Nanobody design against a nucleotidyltransferase substrate binding protein

Our target is a nucleotidyltransferase substrate binding protein from Gammaproteobacteria. Here is its sequence, which may cover just one domain: MTVKDVRWKQRFNHYHNAFHELKESIVLANTRPLSKLEKQGVIQGFEYTFELAWNLLKDYLTFQGHTRLVGSRDTIREAFKRELIMNGEVWMEMIKSRNLVAHAYDREIAEQIYTDIFSLFFSELEMLYVNFLQRSREEEN

The site is mostly helical and draws on two stretches that lie far apart in the chain. Facing it is a 113-residue nanobody, which starts out like this: QVQLQESGGGLVQPGGSLRLSCAASGTSFGRYGVGWYRQAPGKERELVASILSAITTNYAESVEGRFTISRDNVKNTLYLQMNSLKPEDTAMYYCRDNVSGSWGQGTQVTVSS

This is the structural model for those sequences.
């Protein structure tokens, strides 16, 4: 593996793809109401995108010399401290919602997760994408 | 429950401009997922512009470059600046908060020479 094939850059490539699939779903939801099946797809896309997001942050912080990041909460706290993310409380809500995905067979839980993705979480995931797109381009040079 | 009231519609000549306003009361607009839709007679209601995130604003292709969505969180108001209006823009315009699912009553925009 070359220096250009560092772990966080490989993670970002996967994040890029997952984020854009999620974005397509959000755009569709603005044009028409989504079916229950489509909303479940959005919820699963969120879970996948969020897992890549916090692991991207972990890989990047590790690359910068930060060790002892145990899980998503530690990683997100450090990312906020380092200003890699701006809205730490929204990211903590994403952890809670990710943990509720296993219960998304419950209609009220699914609707709440879906609503929060649409109204809060997508914006944070997009800001992460833009931030790391710029970082990936700058570090190539 | 959010209540939405549009204003600023009217009759305008082709090439003219209008600024639509949507005031929210009861509760505030949602943080994201707010937008303007329009419905011409005999057609389905369609998206015009929406604020999806802190970064992304979504515009219908037919209005991109001519219309600008914005908001004032202090006044709890959503705006649509419409420039270079065309007869095809004639419609009833509605604002919507997608989180609550609420619609306004609509304001008529008529572009005619």
């Amino acid at each position: 593996m070359t220096v250009k094939d560092v772990r966080w850059k490989q993670r970002f490539n996967h994040y890029h793809n997952a984020f854009h699939e999620l974005k397509e779903s959000i755009v569709l939801a603005n044009t028409r109401p989504l079916s229950k099946l489509e909303k479940q797809g959005v919820i699963q896309g969120f879970e996948y995108t969020f897992e890549l997001a916090w692991n991207l942050l972990k890989d990047y912080l590790t690359f910068q010399g930060h060790t002892r990041l145990v899980g998503s909460r530690d990683t997100i706290r450090e990312a906020f401290k380092r200003e890699l993310i701006m809205n730490g409380e929204v990211w903590m809500e994403m952890i809670k919602s990710r943990n509720l995905v296993a219960h998304a067979y419950d209609r009220e839980i699914a609707e709440q997760i879906y609503t929060d993705i649409f109204s809060l979480f997508f914006s944070e995931l997009e800001m992460l994408y833009v931030n790391f797109l710029q970082r990936s381009r700058e570090e190539e040079n | 429950q959010v209540q939405l009231q549009e204003s600023g519609g009217g009759l305008v000549q082709p090439g003219g401009s209008l600024r639509l306003s949507c005031a929210a009361s009861g509760t505030s607009f949602g943080r994201y997922g707010v937008g303007w839709y329009r419905q011409a007679p005999g057609k389905e209601r369609e998206l015009v512009a929406s604020i999806l995130s802190a970064i992304t604003t979504n515009y219908a292709e037919s209005v991109e470059g001519r219309f600008t969505i914005s908001r004032d969180n202090v006044k709890n108001t959503l705006y649509l600046q419409m420039n270079s209006l065309k007869p095809e823009d004639t419609a009833m315009y509605y604002c919507r908060d997608n989180v609550s699912g609420s619609w306004g009553q609509g304001t008529q925009v008529t572009v005619s020479s």

Numbering is sequential along each chain, with no antibody scheme. On the target, one stretch runs from Lys23 to Pro33 and the other from Thr115 to Val130. Every structure here, and every gain, loss or lack of change, is computed rather than measured. We compare each mutant with the running best, at first the starting design.

1. We begin with R31N+T56N, and computed binding goes down sharply. In the starting design, Arg31 in CDR1 only brushes the target's Ser119 and Leu120, while Thr56 in CDR2 hydrogen bonds to the target's Glu126. The mutant cannot be placed reliably on the target. Asparagine may fail to mimic the threonine hydroxyl, but we cannot separate the two edits.

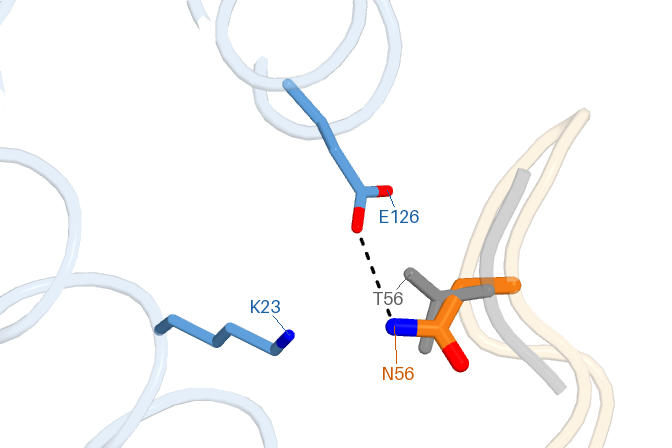
T56N beside target Lys23 and Glu126, with the old side chain gray, the new one orange and target residues blue. Each close-up shows one of several predicted models, with close polar atoms joined by dashes; the discussion ignores those that don't recur across predictions.

2. With Y32R+T56S, the predicted effect is strongly negative. Tyr32 in CDR1 normally rests against the target's Ser123, and arginine replaces its flat ring with a flexible, charged chain. Serine keeps the hydroxyl that Thr56 offers to target Glu126 but lacks the methyl group. No dependable structure emerges to tell us which change matters.

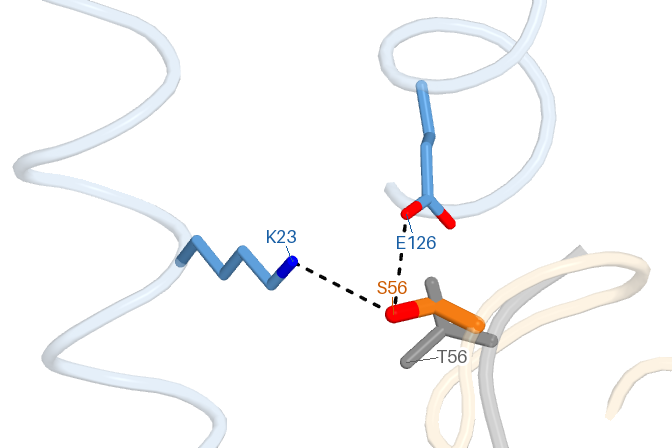
T56S, shown with target Lys23 and Glu126.

3. Next is A54H, and the modelled interface deteriorates. Ala54 in CDR2 hydrogen bonds to the target's Ser123 through its backbone. Histidine has the same backbone, so perhaps its ring is too bulky for such a close approach, though the mutant's position is too uncertain to check.

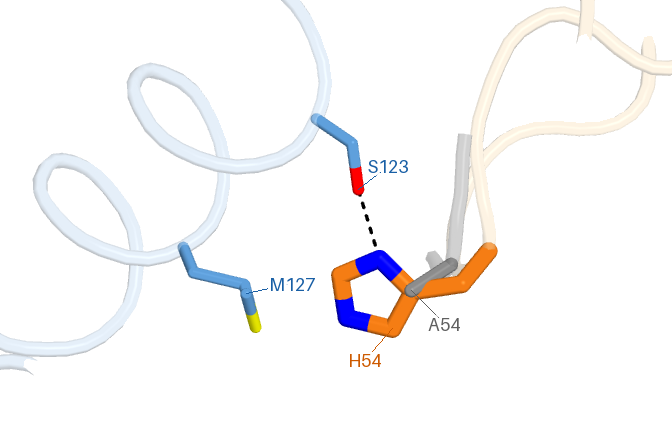
A54H, shown with target Ser123 and Met127.

4. Y32F+S53F sends computed binding down steeply. The first edit removes the hydroxyl from the ring that meets target Ser123. The second replaces Ser53 in CDR2, which nestles against the target's Phe122 and Ser123 and hydrogen bonds to its Glu126. Phenylalanine cannot make that bond and may not fit, but with paired edits and no trustworthy complex, we cannot assign blame.

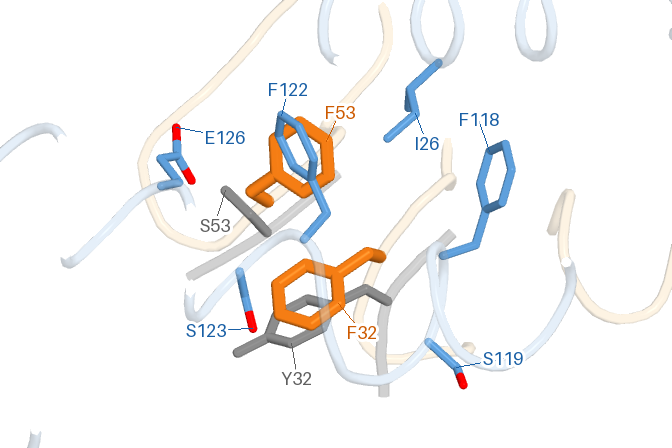
Y32F+S53F among target Ile26, Phe118, Ser119, Phe122, Ser123 and Glu126.

5. Now take S53Q alone: the modelled interface deteriorates badly. Glutamine could in principle donate a hydrogen bond to target Glu126, as serine does, yet the nanobody finds no convincing placement. This suggests that polarity is not enough, and that the side chain must also be short.

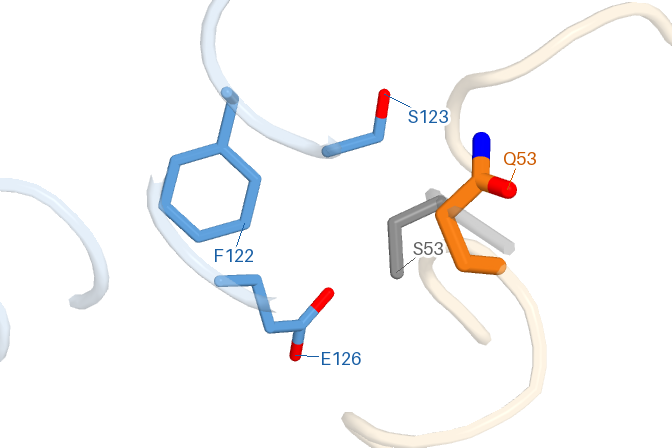
S53Q beside target Phe122, Ser123 and Glu126.

6. For S50Y, the predicted effect is negative. Ser50 in CDR2 just grazes the target's Asn30. A tyrosine ring may need more room than that gap offers, although we have no reliable geometry to confirm it. The starting design is still the running best.

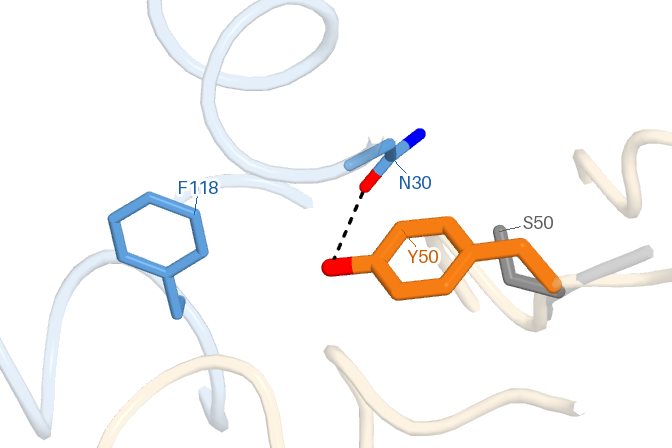
S50Y, shown with target Asn30 and Phe118.

7. With G33N+I55L, computed binding goes up. Gly33 in CDR1 hardly reaches the target's Phe118. Asn33 lies against both Phe118 and Asn30 of the target, hydrogen bonding to Asn30 and to the Phe118 backbone, so its amide bridges the two stretches of the site. In CDR2, Leu55 keeps isoleucine's contact with target Glu126 and trades Met127 for Val130. The binder's Ser50, Leu52 and Val99 also settle against target Asn30, Val27 and Phe118 respectively, while its Ala54 loses the backbone bond. The bridge is an attractive explanation, but neither edit is tested alone. We carry both forward.

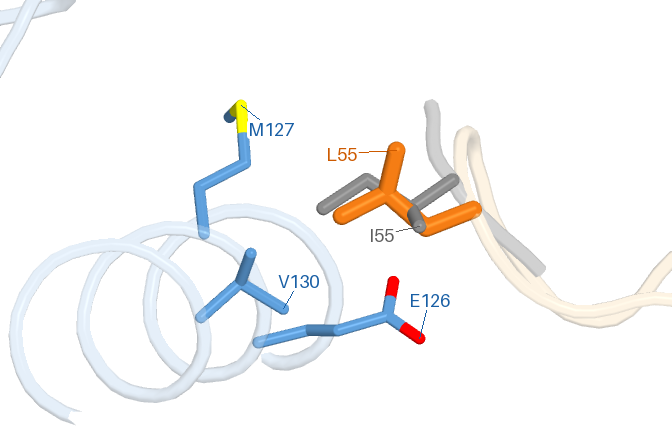
I55L beside target Glu126, Met127 and Val130.

8. On this new running best, Y32E has a strongly negative predicted effect. The ring that leans on target Ser123 gives way to a carboxylate, and the model no longer settles on a credible complex. Glutamate probably offers too little packing surface, and its charge is costly to bury.

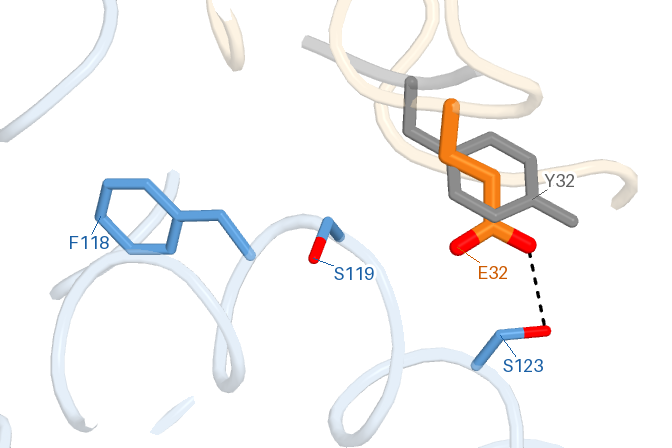
Y32E, shown with target Phe118, Ser119 and Ser123.

9. We turn to N58L, and the modelled interface improves. Asn58 in CDR2 makes only glancing contact with the target's Val27, whereas leucine packs against both Val27 and Asn30. A nonpolar side chain is plausibly the better partner for valine. Nearby, the binder's Ser50 gains a hydrogen bond to target Asn30, its Leu52 exchanges Asn30 for Phe122, and its Ala54 recovers the bond to Ser123. N58L joins the running best.

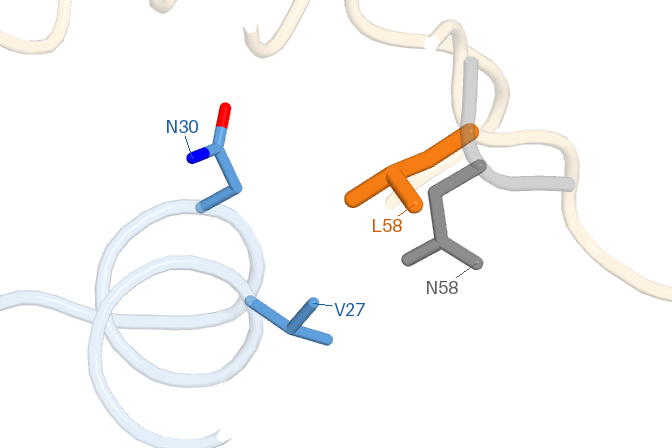
N58L beside target Val27 and Asn30.

10. With Y32G, computed binding goes down a long way. Glycine has no side chain to lay on target Ser123 and makes no lasting contact. Next door, the binder's Asn33 loses its packing on target Asn30 and its bond to the Phe118 backbone, and binder Ser50 also stops packing on Asn30. A new contact from binder Val99 to target Ser119 does not compensate. We can infer that the tyrosine helps hold its neighbour in position.

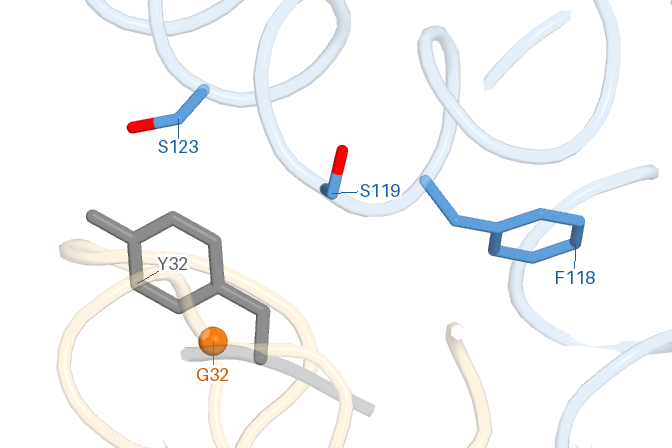
Y32G, shown with target Phe118, Ser119 and Ser123.

11. The pair T56I+N98Q makes the modelled interface deteriorate. Ile56 gives up the hydrogen bond to target Glu126 and instead packs against Lys23, Phe122 and Glu126. In CDR3, Asn98 only skims the target's Ala29 and Asn30 in the running best, while the longer glutamine bonds to the Ala29 backbone. Binder Leu52 regains target Asn30, but Asn33 and So50-adjacent packing suffers: both Asn33 and Ser50 stop resting on Asn30, and Ser53 on Ser123. The losses seem to outweigh the gains, though either edit could be responsible.

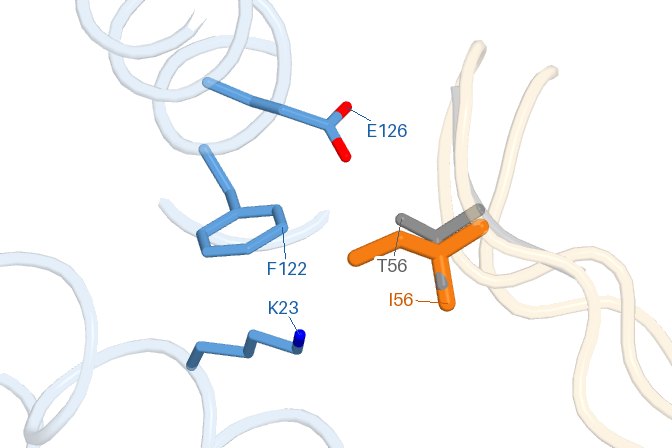
T56I beside target Lys23, Phe122 and Glu126.

12. For L52I, the predicted effect is positive. Leu52 in CDR2 touches the target's Ile26, Val27 and Phe122, while isoleucine touches Ile26 and Asn30, and binder Ser50 stops packing on Asn30. Branching closer to the backbone may suit this space, but the contacts alone do not explain the gain. We keep L52I.

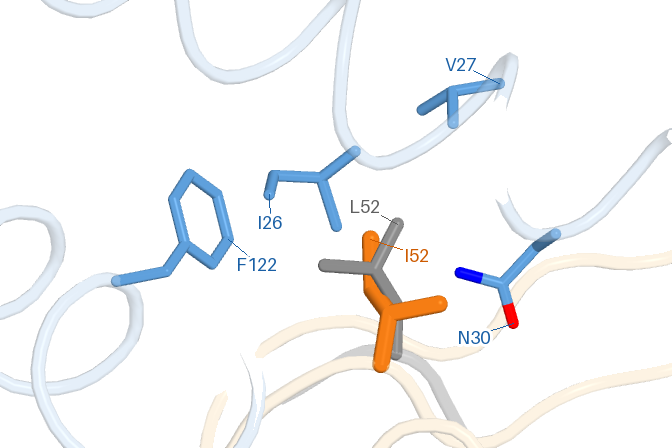
L52I among target Ile26, Val27, Asn30 and Phe122.

13. R31K leaves computed binding about where it is. Arginine sits at the fringe of target Ser119 and Leu120, and lysine, also long and positive, just reaches Ser119. Elsewhere, binder Leu47 picks up target Thr31 and binder Leu58 lets go of Asn30. This peripheral position seems to accept either side chain, and the running best keeps arginine.

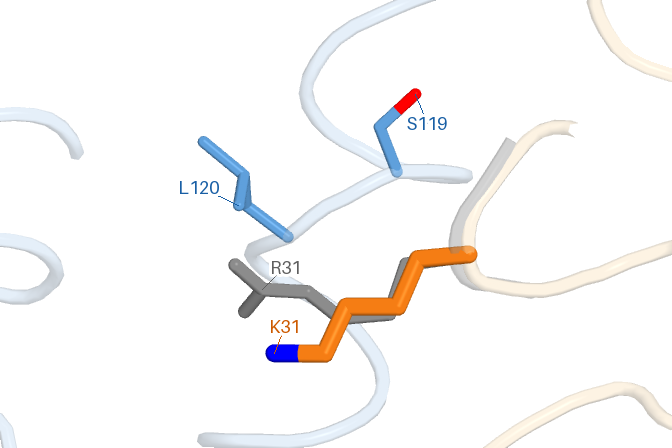
R31K, shown with target Ser119 and Leu120.

14. With Y32R on its own, the modelled interface deteriorates severely. Unlike the tyrosine on target Ser123, arginine finds no stable partner. The binder's Asn33 loses its bond to the target's Phe118 backbone, its Ala54 the bond to Ser123, and its Leu55 the contact with Val130. A large side chain apparently cannot stand in for the ring through size alone.

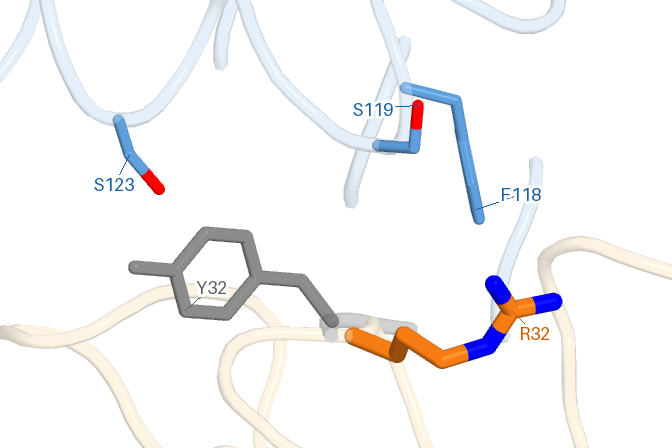
Y32R beside target Phe118, Ser119 and Ser123.

15. S53Y drives computed binding far down. A bulky ring replaces the serine tucked against target Phe122, Ser123 and Glu126, and no well-defined complex results. Tyrosine has a hydroxyl too, but holds it much farther out. Crowding is the likely reason, and it fits the glutamine and phenylalanine mutants as well.

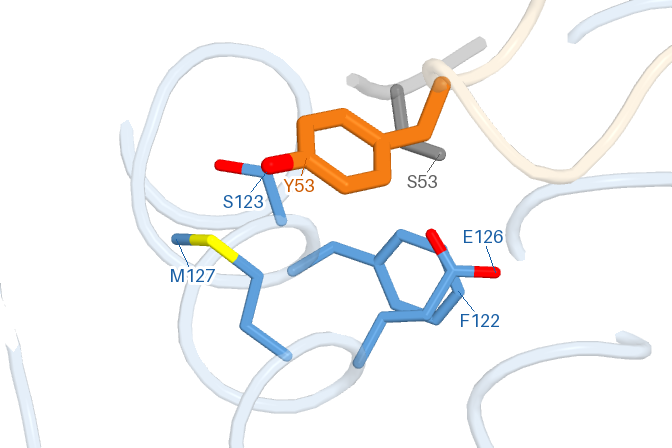
S53Y among target Phe122, Ser123, Glu126 and Met127.

The best design overall is mutant 12, which carries G33N+L52I+I55L+N58L. Its interface is predicted with confidence, and its computed binding is far above that of the starting design. Here is its sequence: QVQLQESGGGLVQPGGSLRLSCAASGTSFGRYNVGWYRQAPGKERELVASIISALTTLYAESVEGRFTISRDNVKNTLYLQMNSLKPEDTAMYYCRDNVSGSWGQGTQVTVSS

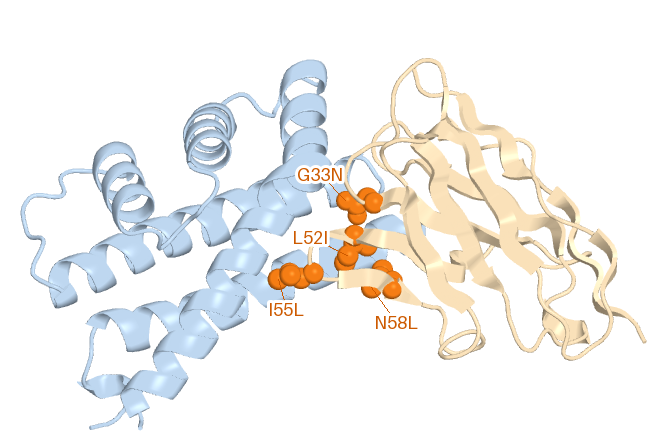
The final complex, with the target pale blue, the binder pale orange and side chains that differ from the start as orange spheres.

So what does this target want from a binder? In CDR1, the predictions favor Tyr32 on target Ser123, beside an Asn33 that links target Asn30 to the Phe118 backbone. Asn33 arrives together with Leu55, so they share the credit. In CDR2, they favor small hydroxyl side chains, Ser53 and Thr56, facing target Glu126, and small residues at 50 and 54. Aliphatic side chains supply the packing: Ile52 on target Ile26 and Asn30, Leu58 on Val27 and Asn30, and Leu55 on Glu126, Met127 and Val130. Target Asn30 is also a hydrogen-bonding hub, engaging the binder's Asn33, Ser50 and Asn98 and, through its backbone, framework Tyr37. The predictions argue against charge or glycine at binder position 32, and against bulk at 50, 54 and above all 53.